An aspartate sits on a loop of this target, a cupin domain-containing protein from Bacteroidota, with a greasy leucine on one side and an isoleucine on the other. The binder is a nanobody. Every structure here is computed, and every binding outcome is inferred from those models rather than measured.

Target sequence: MVVDEIDLGHESGQPIAPFKGSKFIVYPNQTSPLDIHDVKECWFIAAGSGIVTCNGATEKAVNPGDVLFFNSQQSHQVFNNGPENLLVFSVWWK

Starting nanobody: EVQLVESGGGLVRAGGSLRLSCAASLRGLDLDNVILGWFRQDPGKEREFVAAITYNGRETSYPDSVKGRFTISKDNARNAVYLQMNNLKPEDTAVYYCAVYDSRLHPGGGYTYWGQGTQVTVSS

Numbering runs sequentially along each chain, not by an antibody scheme. The aspartate is target D35, in the loop from P33 to V39, and the nanobody meets this loop with its framework and its three binding loops, CDR1 to CDR3. Every replacement is made in the nanobody, and each round is compared with the current lead, initially the starting design.

## Round 1: T54G

T54 in CDR2 only grazes target L34 and I36, so what does T54G do? It is predicted to diminish binding sharply, leaving no reliable model of the complex. Such light contact hardly explains this, though glycine may make CDR2 too flexible.

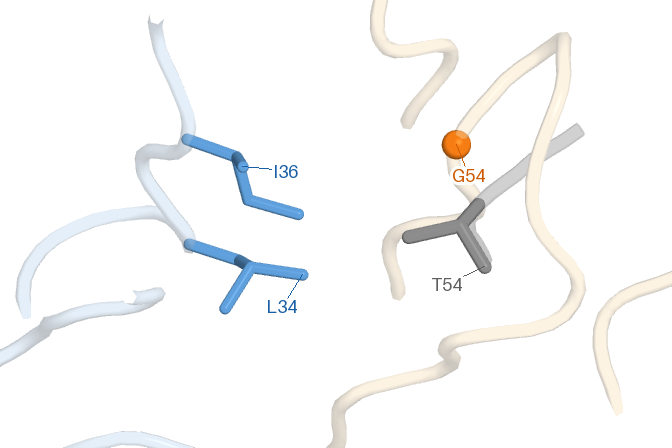
T54G near target L34 and I36, with the old side chain gray, the new one orange and target residues blue. Here and below, any dashes link polar atoms that lie close in one sampled model; a bond that most other predictions lack is treated as absent in the text.

## Round 2: N33A

What follows when N33A removes the CDR1 side chain that hydrogen-bonds to target Q73? The variant is predicted to bind more tightly and becomes the current lead. Alanine makes no lasting target contact, so perhaps the old bond did not repay the cost of stripping water from the asparagine.

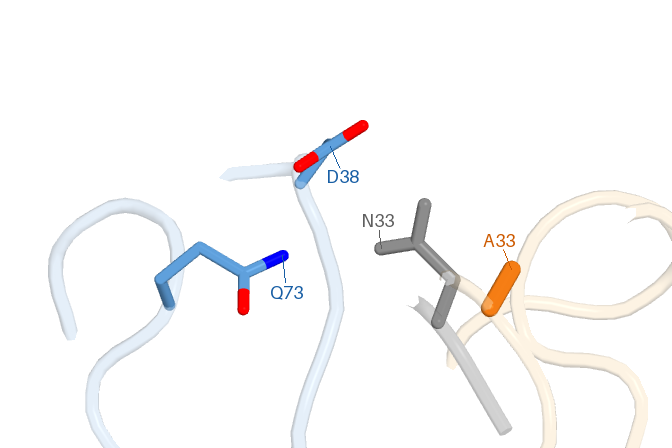
N33A with target D38 and Q73.

## Round 3: S103G+P107V

In CDR3, S103 hydrogen-bonds to the backbone of target I36 and touches H37, while P107 nestles against target H37, V39 and W92. How does S103G+P107V fare? It is predicted to bind more weakly. G103 gains a backbone bond to target D38, but V107 only skims target E5 and W92. Lost nonpolar packing may matter, although either replacement could be responsible.

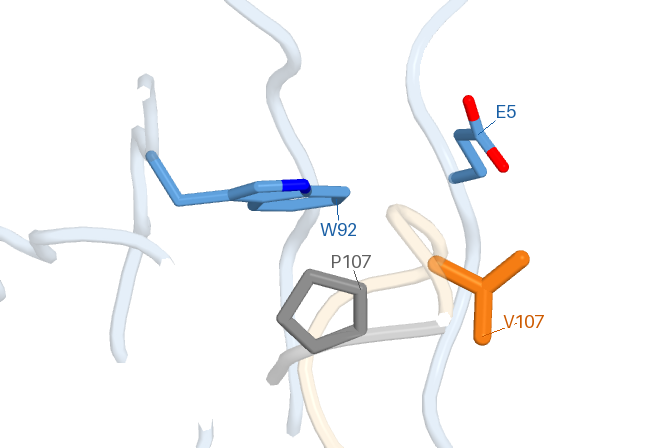
P107V with target E5 and W92, the old binder overlaid on the new pose.

## Round 4: Y101S+Y111G

CDR3's Y101 leans on and hydrogen-bonds to target D35, and Y111 covers target P33. What is the effect of Y101S+Y111G? Predicted binding is far weaker, with no dependable pose. Removing both rings probably leaves gaps along the target loop.

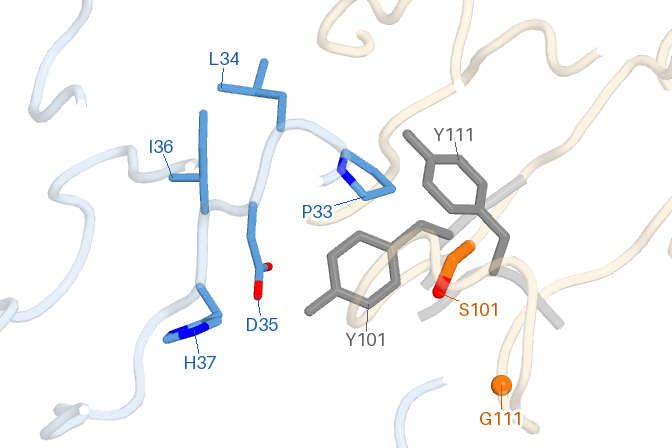
Y101S+Y111G overlaid on the earlier pose, with target P33 through H37.

## Round 5: Y101F

What if Y101F keeps the ring beside target D35 and removes only its hydroxyl? This is predicted to diminish binding greatly, and no convincing complex forms. The aspartate likely needs a polar partner, since a bare ring would shield its charge from water without offering a hydrogen bond.

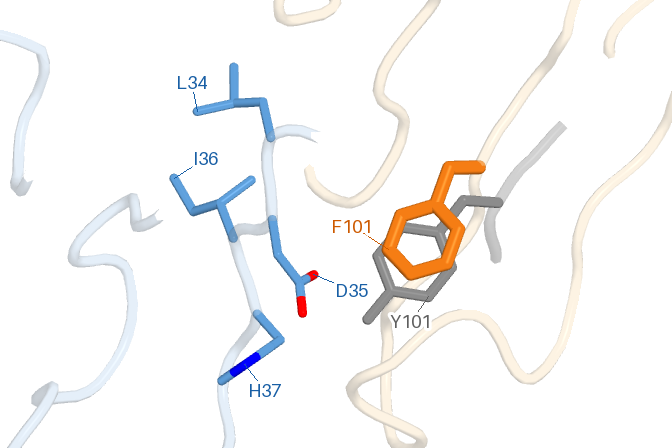
Y101F with target L34, D35, I36 and H37.

## Round 6: S61G+Y111R

S61 in CDR2 touches target L34 and hydrogen-bonds to Q77, while Y111 lies on target P33. Where does S61G+Y111R lead? The pair is predicted to bind much more weakly, and its placement is uncertain. Glycine lacks the hydroxyl and arginine may be a poor cover for proline, but their effects cannot be separated.

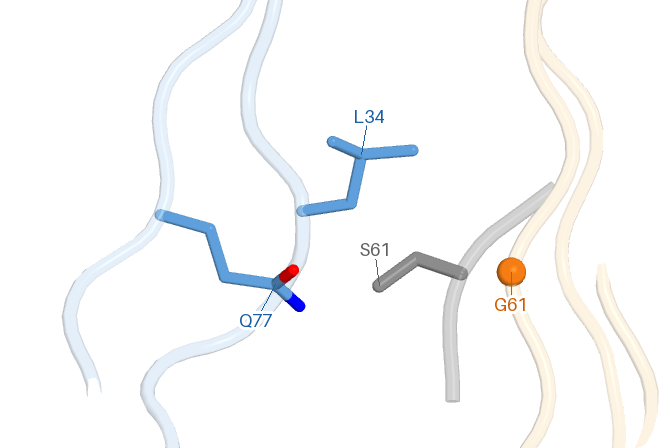
S61G with target L34 and Q77.

## Round 7: G108H+Y111M

G108 in CDR3 lightly brushes target V3, D35 and H37. What happens when G108H+Y111M enlarges it and exchanges the ring on target P33? The combination is predicted to diminish binding. H108 reaches target V3 and F24 and hydrogen-bonds to S22, E41 and D35. However, M111 finds no stable partner, and binder Y101 shifts from target D35 to L34. These losses may outweigh the gains.

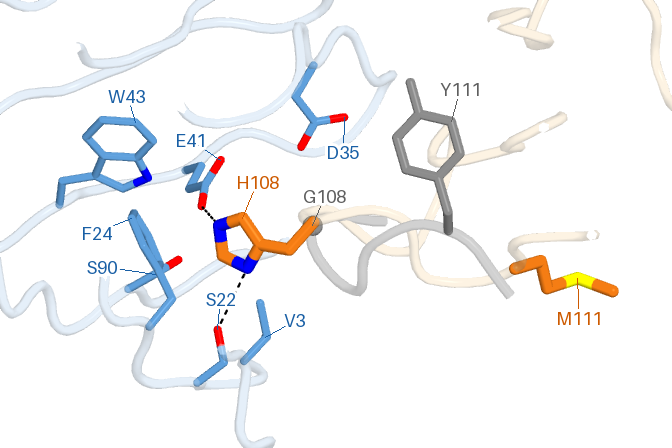
G108H+Y111M with target V3, S22, F24, D35, E41, W43 and S90.

## Round 8: P107W

How does P107W, a large ring in place of the proline against target H37, V39 and W92, perform? It is predicted to bind far more weakly. The tryptophan rests on target K94 instead, which suggests that it does not fit the proline's niche.

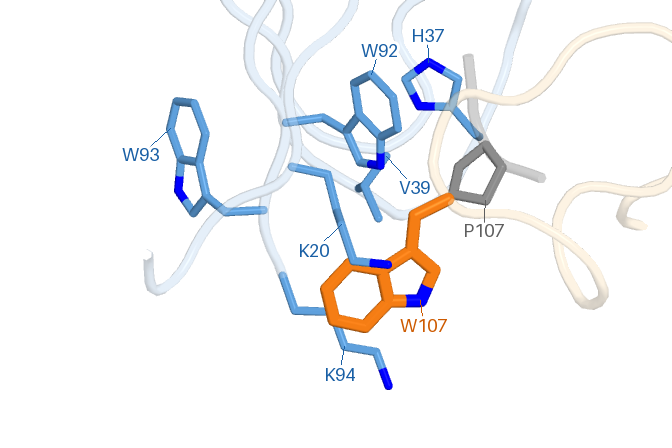
P107W with target K20, H37, V39, W92, W93 and K94.

## Round 9: I35Q+S61D

Binder I35 in CDR1 presses against target D35 and I36, and binder S61 meets target L34 and Q77. What comes of I35Q+S61D? Predicted binding falls steeply, with no trustworthy pose. An amide near the target's isoleucine or a charge near its leucine could each be costly to bury.

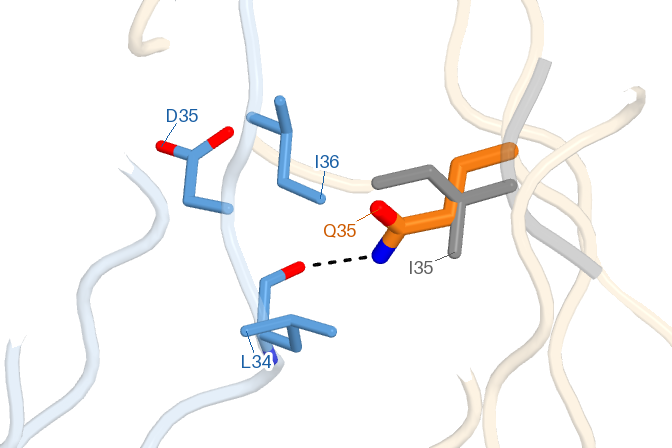
I35Q with target L34, D35 and I36.

## Round 10: P107D

What does P107D do at the spot bordered by target H37, V39 and W92? It is predicted to diminish binding severely. The aspartate makes only glancing contact with target E5 and W92, although binder H106 now touches target V39. A carboxylate probably suits this largely nonpolar patch poorly.

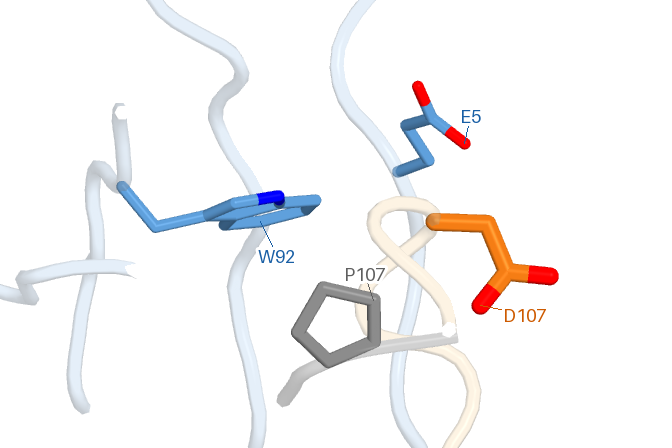
P107D with target E5 and W92, the old binder overlaid on the new pose.

## Round 11: E59Q

E59 in CDR2 lies along target L34 and hydrogen-bonds to S75. Does removing its charge with E59Q matter? Predicted binding is essentially unchanged, and the current lead stays. Glutamine touches target L34, I36 and S75 only faintly, so the charge and the bond appear dispensable.

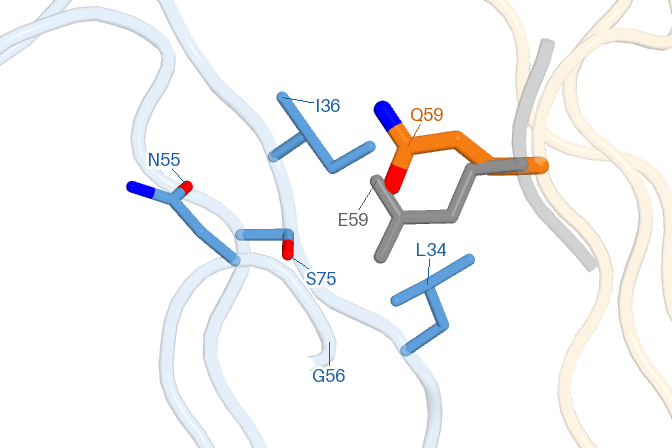
E59Q with target L34, I36, N55, G56 and S75.

## Round 12: I35H+T54Y

Binder I35 contacts target D35 and I36, and T54 sits lightly by target L34 and I36. How do the rings of I35H+T54Y fare? The variant is predicted to bind much more weakly and has no credible pose. Either ring may crowd the target loop.

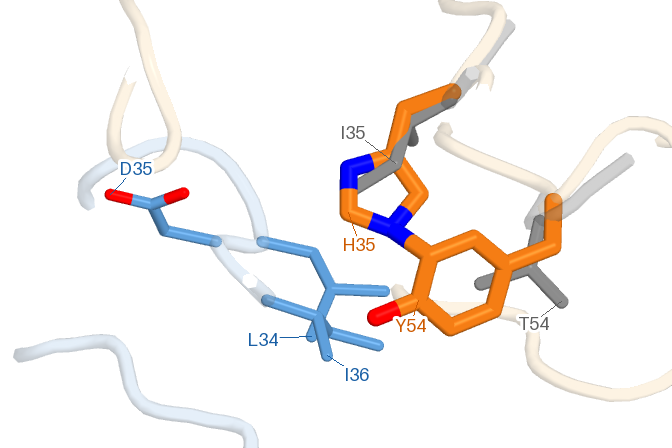
I35H+T54Y overlaid on the earlier pose, with target L34, D35 and I36.

## Round 13: Y101K+S103T

Y101 hydrogen-bonds to target D35, while S103 meets the target's I36 backbone and H37. What does Y101K+S103T bring? It is predicted to boost binding and becomes the current lead. K101 forms a salt bridge with target D35, T103 stays against H37, and binder G108 gains a backbone bond to target S22. Lysine plausibly supplies the long polar reach that phenylalanine and serine lack, though threonine may share the credit.

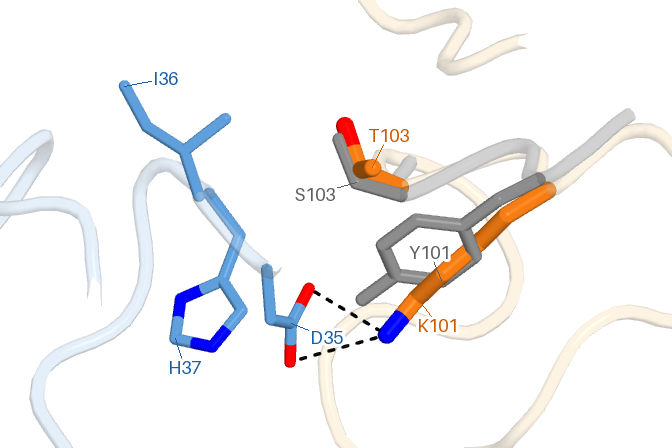
Y101K+S103T with target D35, I36 and H37.

## Round 14: P107L+G110N

P107 sits against target H37, V39 and W92, and G110, also in CDR3, just reaches target V3. What is the result of P107L+G110N? Predicted binding holds about level, so the pair is not kept. L107 has no persistent contact, while N110 leans on target V3 and hydrogen-bonds to its backbone. That gain, with added packing elsewhere, may offset the proline's loss.

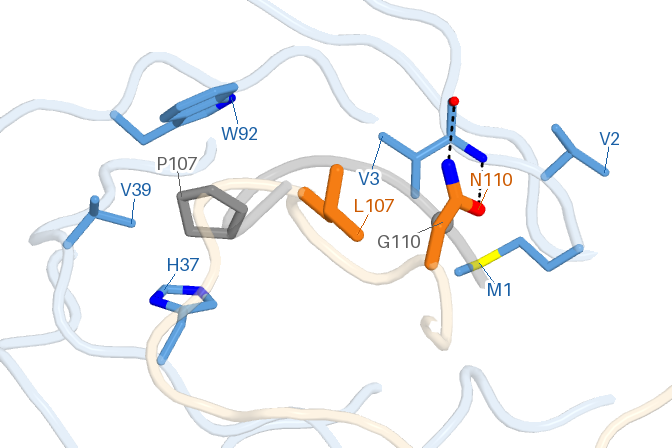
P107L+G110N with target M1, V2, V3, H37, V39 and W92.

## Round 15: Y111D

What happens when Y111D alone changes the residue covering target P33? The replacement is predicted to diminish binding greatly. Aspartate makes no consistent target contact, and framework contacts shift around target M1 and Y27. The ring's packing on proline therefore seems valuable, though the new charge may also hurt.

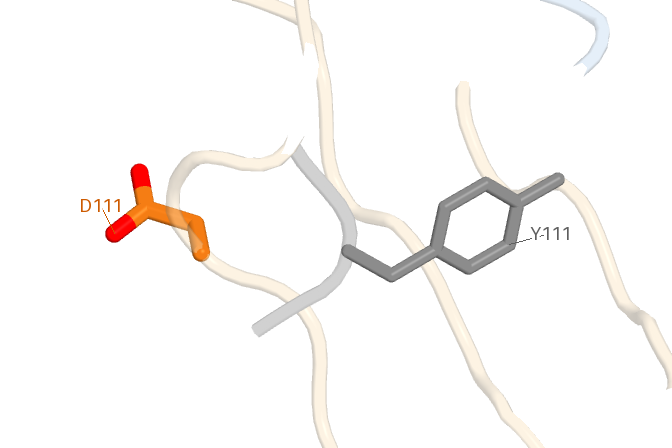
Y111D, with the old binder overlaid on the new pose and no target residue near enough to draw.

## Round 16: I35Y+S61R

How does I35Y+S61R fare, enlarging the binder residues that meet target D35 and I36, and target L34 and Q77, respectively? It is predicted to bind far more weakly, with no well-defined complex. Crowding is plausible, but neither position is tested alone.

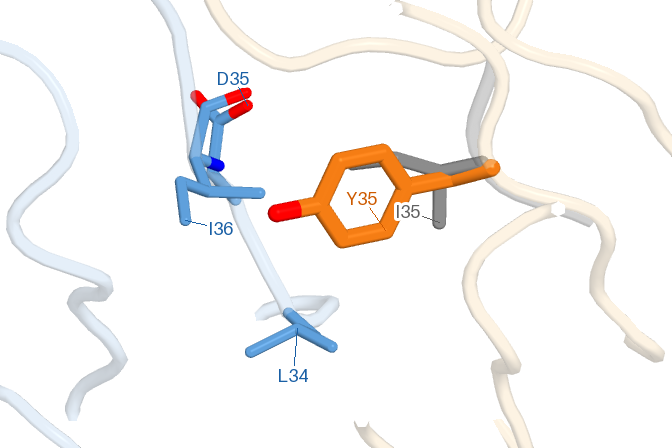
I35Y overlaid on the earlier pose, with target L34, D35 and I36.

## Round 17: P107R+Y111F

P107 contacts target H37, V39 and W92, and Y111 contacts target P33. What does P107R+Y111F do? Binding is predicted to be weaker. F111 still covers target P33, whereas R107 scarcely reaches target H37 and W92. Arginine is the likelier cause, although the missing tyrosine hydroxyl could contribute.

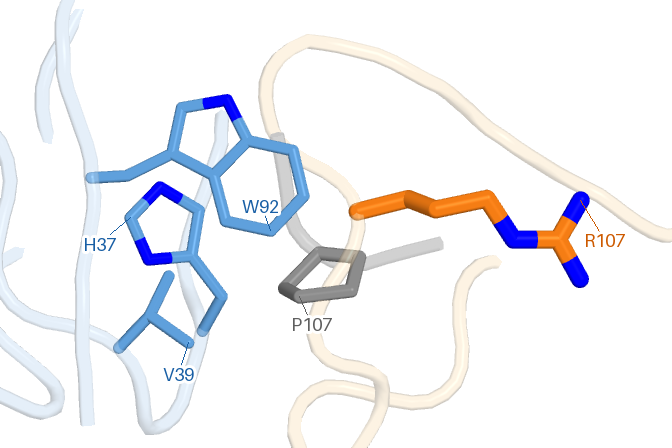
P107R with target H37, V39 and W92.

## Round 18: R104K+G108P

In CDR3, R104 forms a salt bridge with target D38, and G108 makes a backbone bond to target S22. What comes of R104K+G108P? The pair is predicted to boost binding and becomes the current lead. K104 rests against target D38 without the bridge, and P108 settles against target H37, V39, E41 and W92. Proline may fill this patch while stiffening CDR3, though its effect is not isolated from the lysine's.

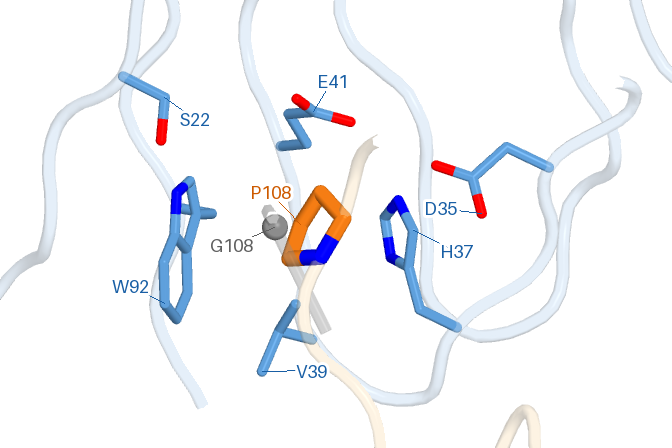
G108P with target S22, D35, H37, V39, E41 and W92.

## The resulting design

The best design carries N33A+Y101K+S103T+R104K+G108P. It is predicted to bind far more tightly than the starting nanobody, with a confidently modelled interface.

Final nanobody: EVQLVESGGGLVRAGGSLRLSCAASLRGLDLDAVILGWFRQDPGKEREFVAAITYNGRETSYPDSVKGRFTISKDNARNAVYLQMNNLKPEDTAVYYCAVKDTKLHPPGGYTYWGQGTQVTVSS

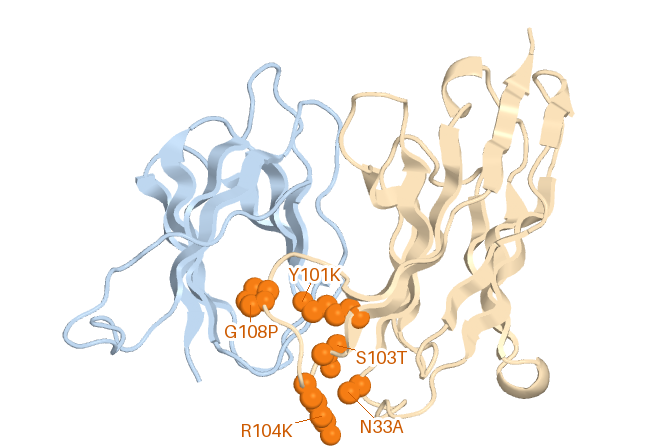
The whole final complex, with the target pale blue, the binder pale orange and side chains that differ from the start as orange spheres.

## What this target wants

The predictions favor a binder that grips the loop from target P33 to V39. Target D35 wants a long side chain with a hydrogen-bond donor at binder position 101: tyrosine serves, lysine appears in the best design, and phenylalanine should be avoided. Target P33 favors an aromatic cover, supplied by binder Y111 alongside framework F39 and F49.

Around target L34 and I36, the models favor keeping the compact binder residues I35, T54 and S61, although the evidence for I35 and S61 comes only from paired replacements. The charge at binder position 59 appears optional, and alanine is preferred to asparagine at 33.

The patch of target H37, V39 and W92 favors compact nonpolar rings. In the best design, binder P108 covers it and P107 stays on W92, while binder T103 and K104 meet target D38 nearby. Avoid tryptophan or aspartate at 107, aspartate at 111 and glycine at 54. Extra hydrogen bonds do not by themselves ensure tighter predicted binding, especially when the aspartate loses its partner or the target's proline loses its cover.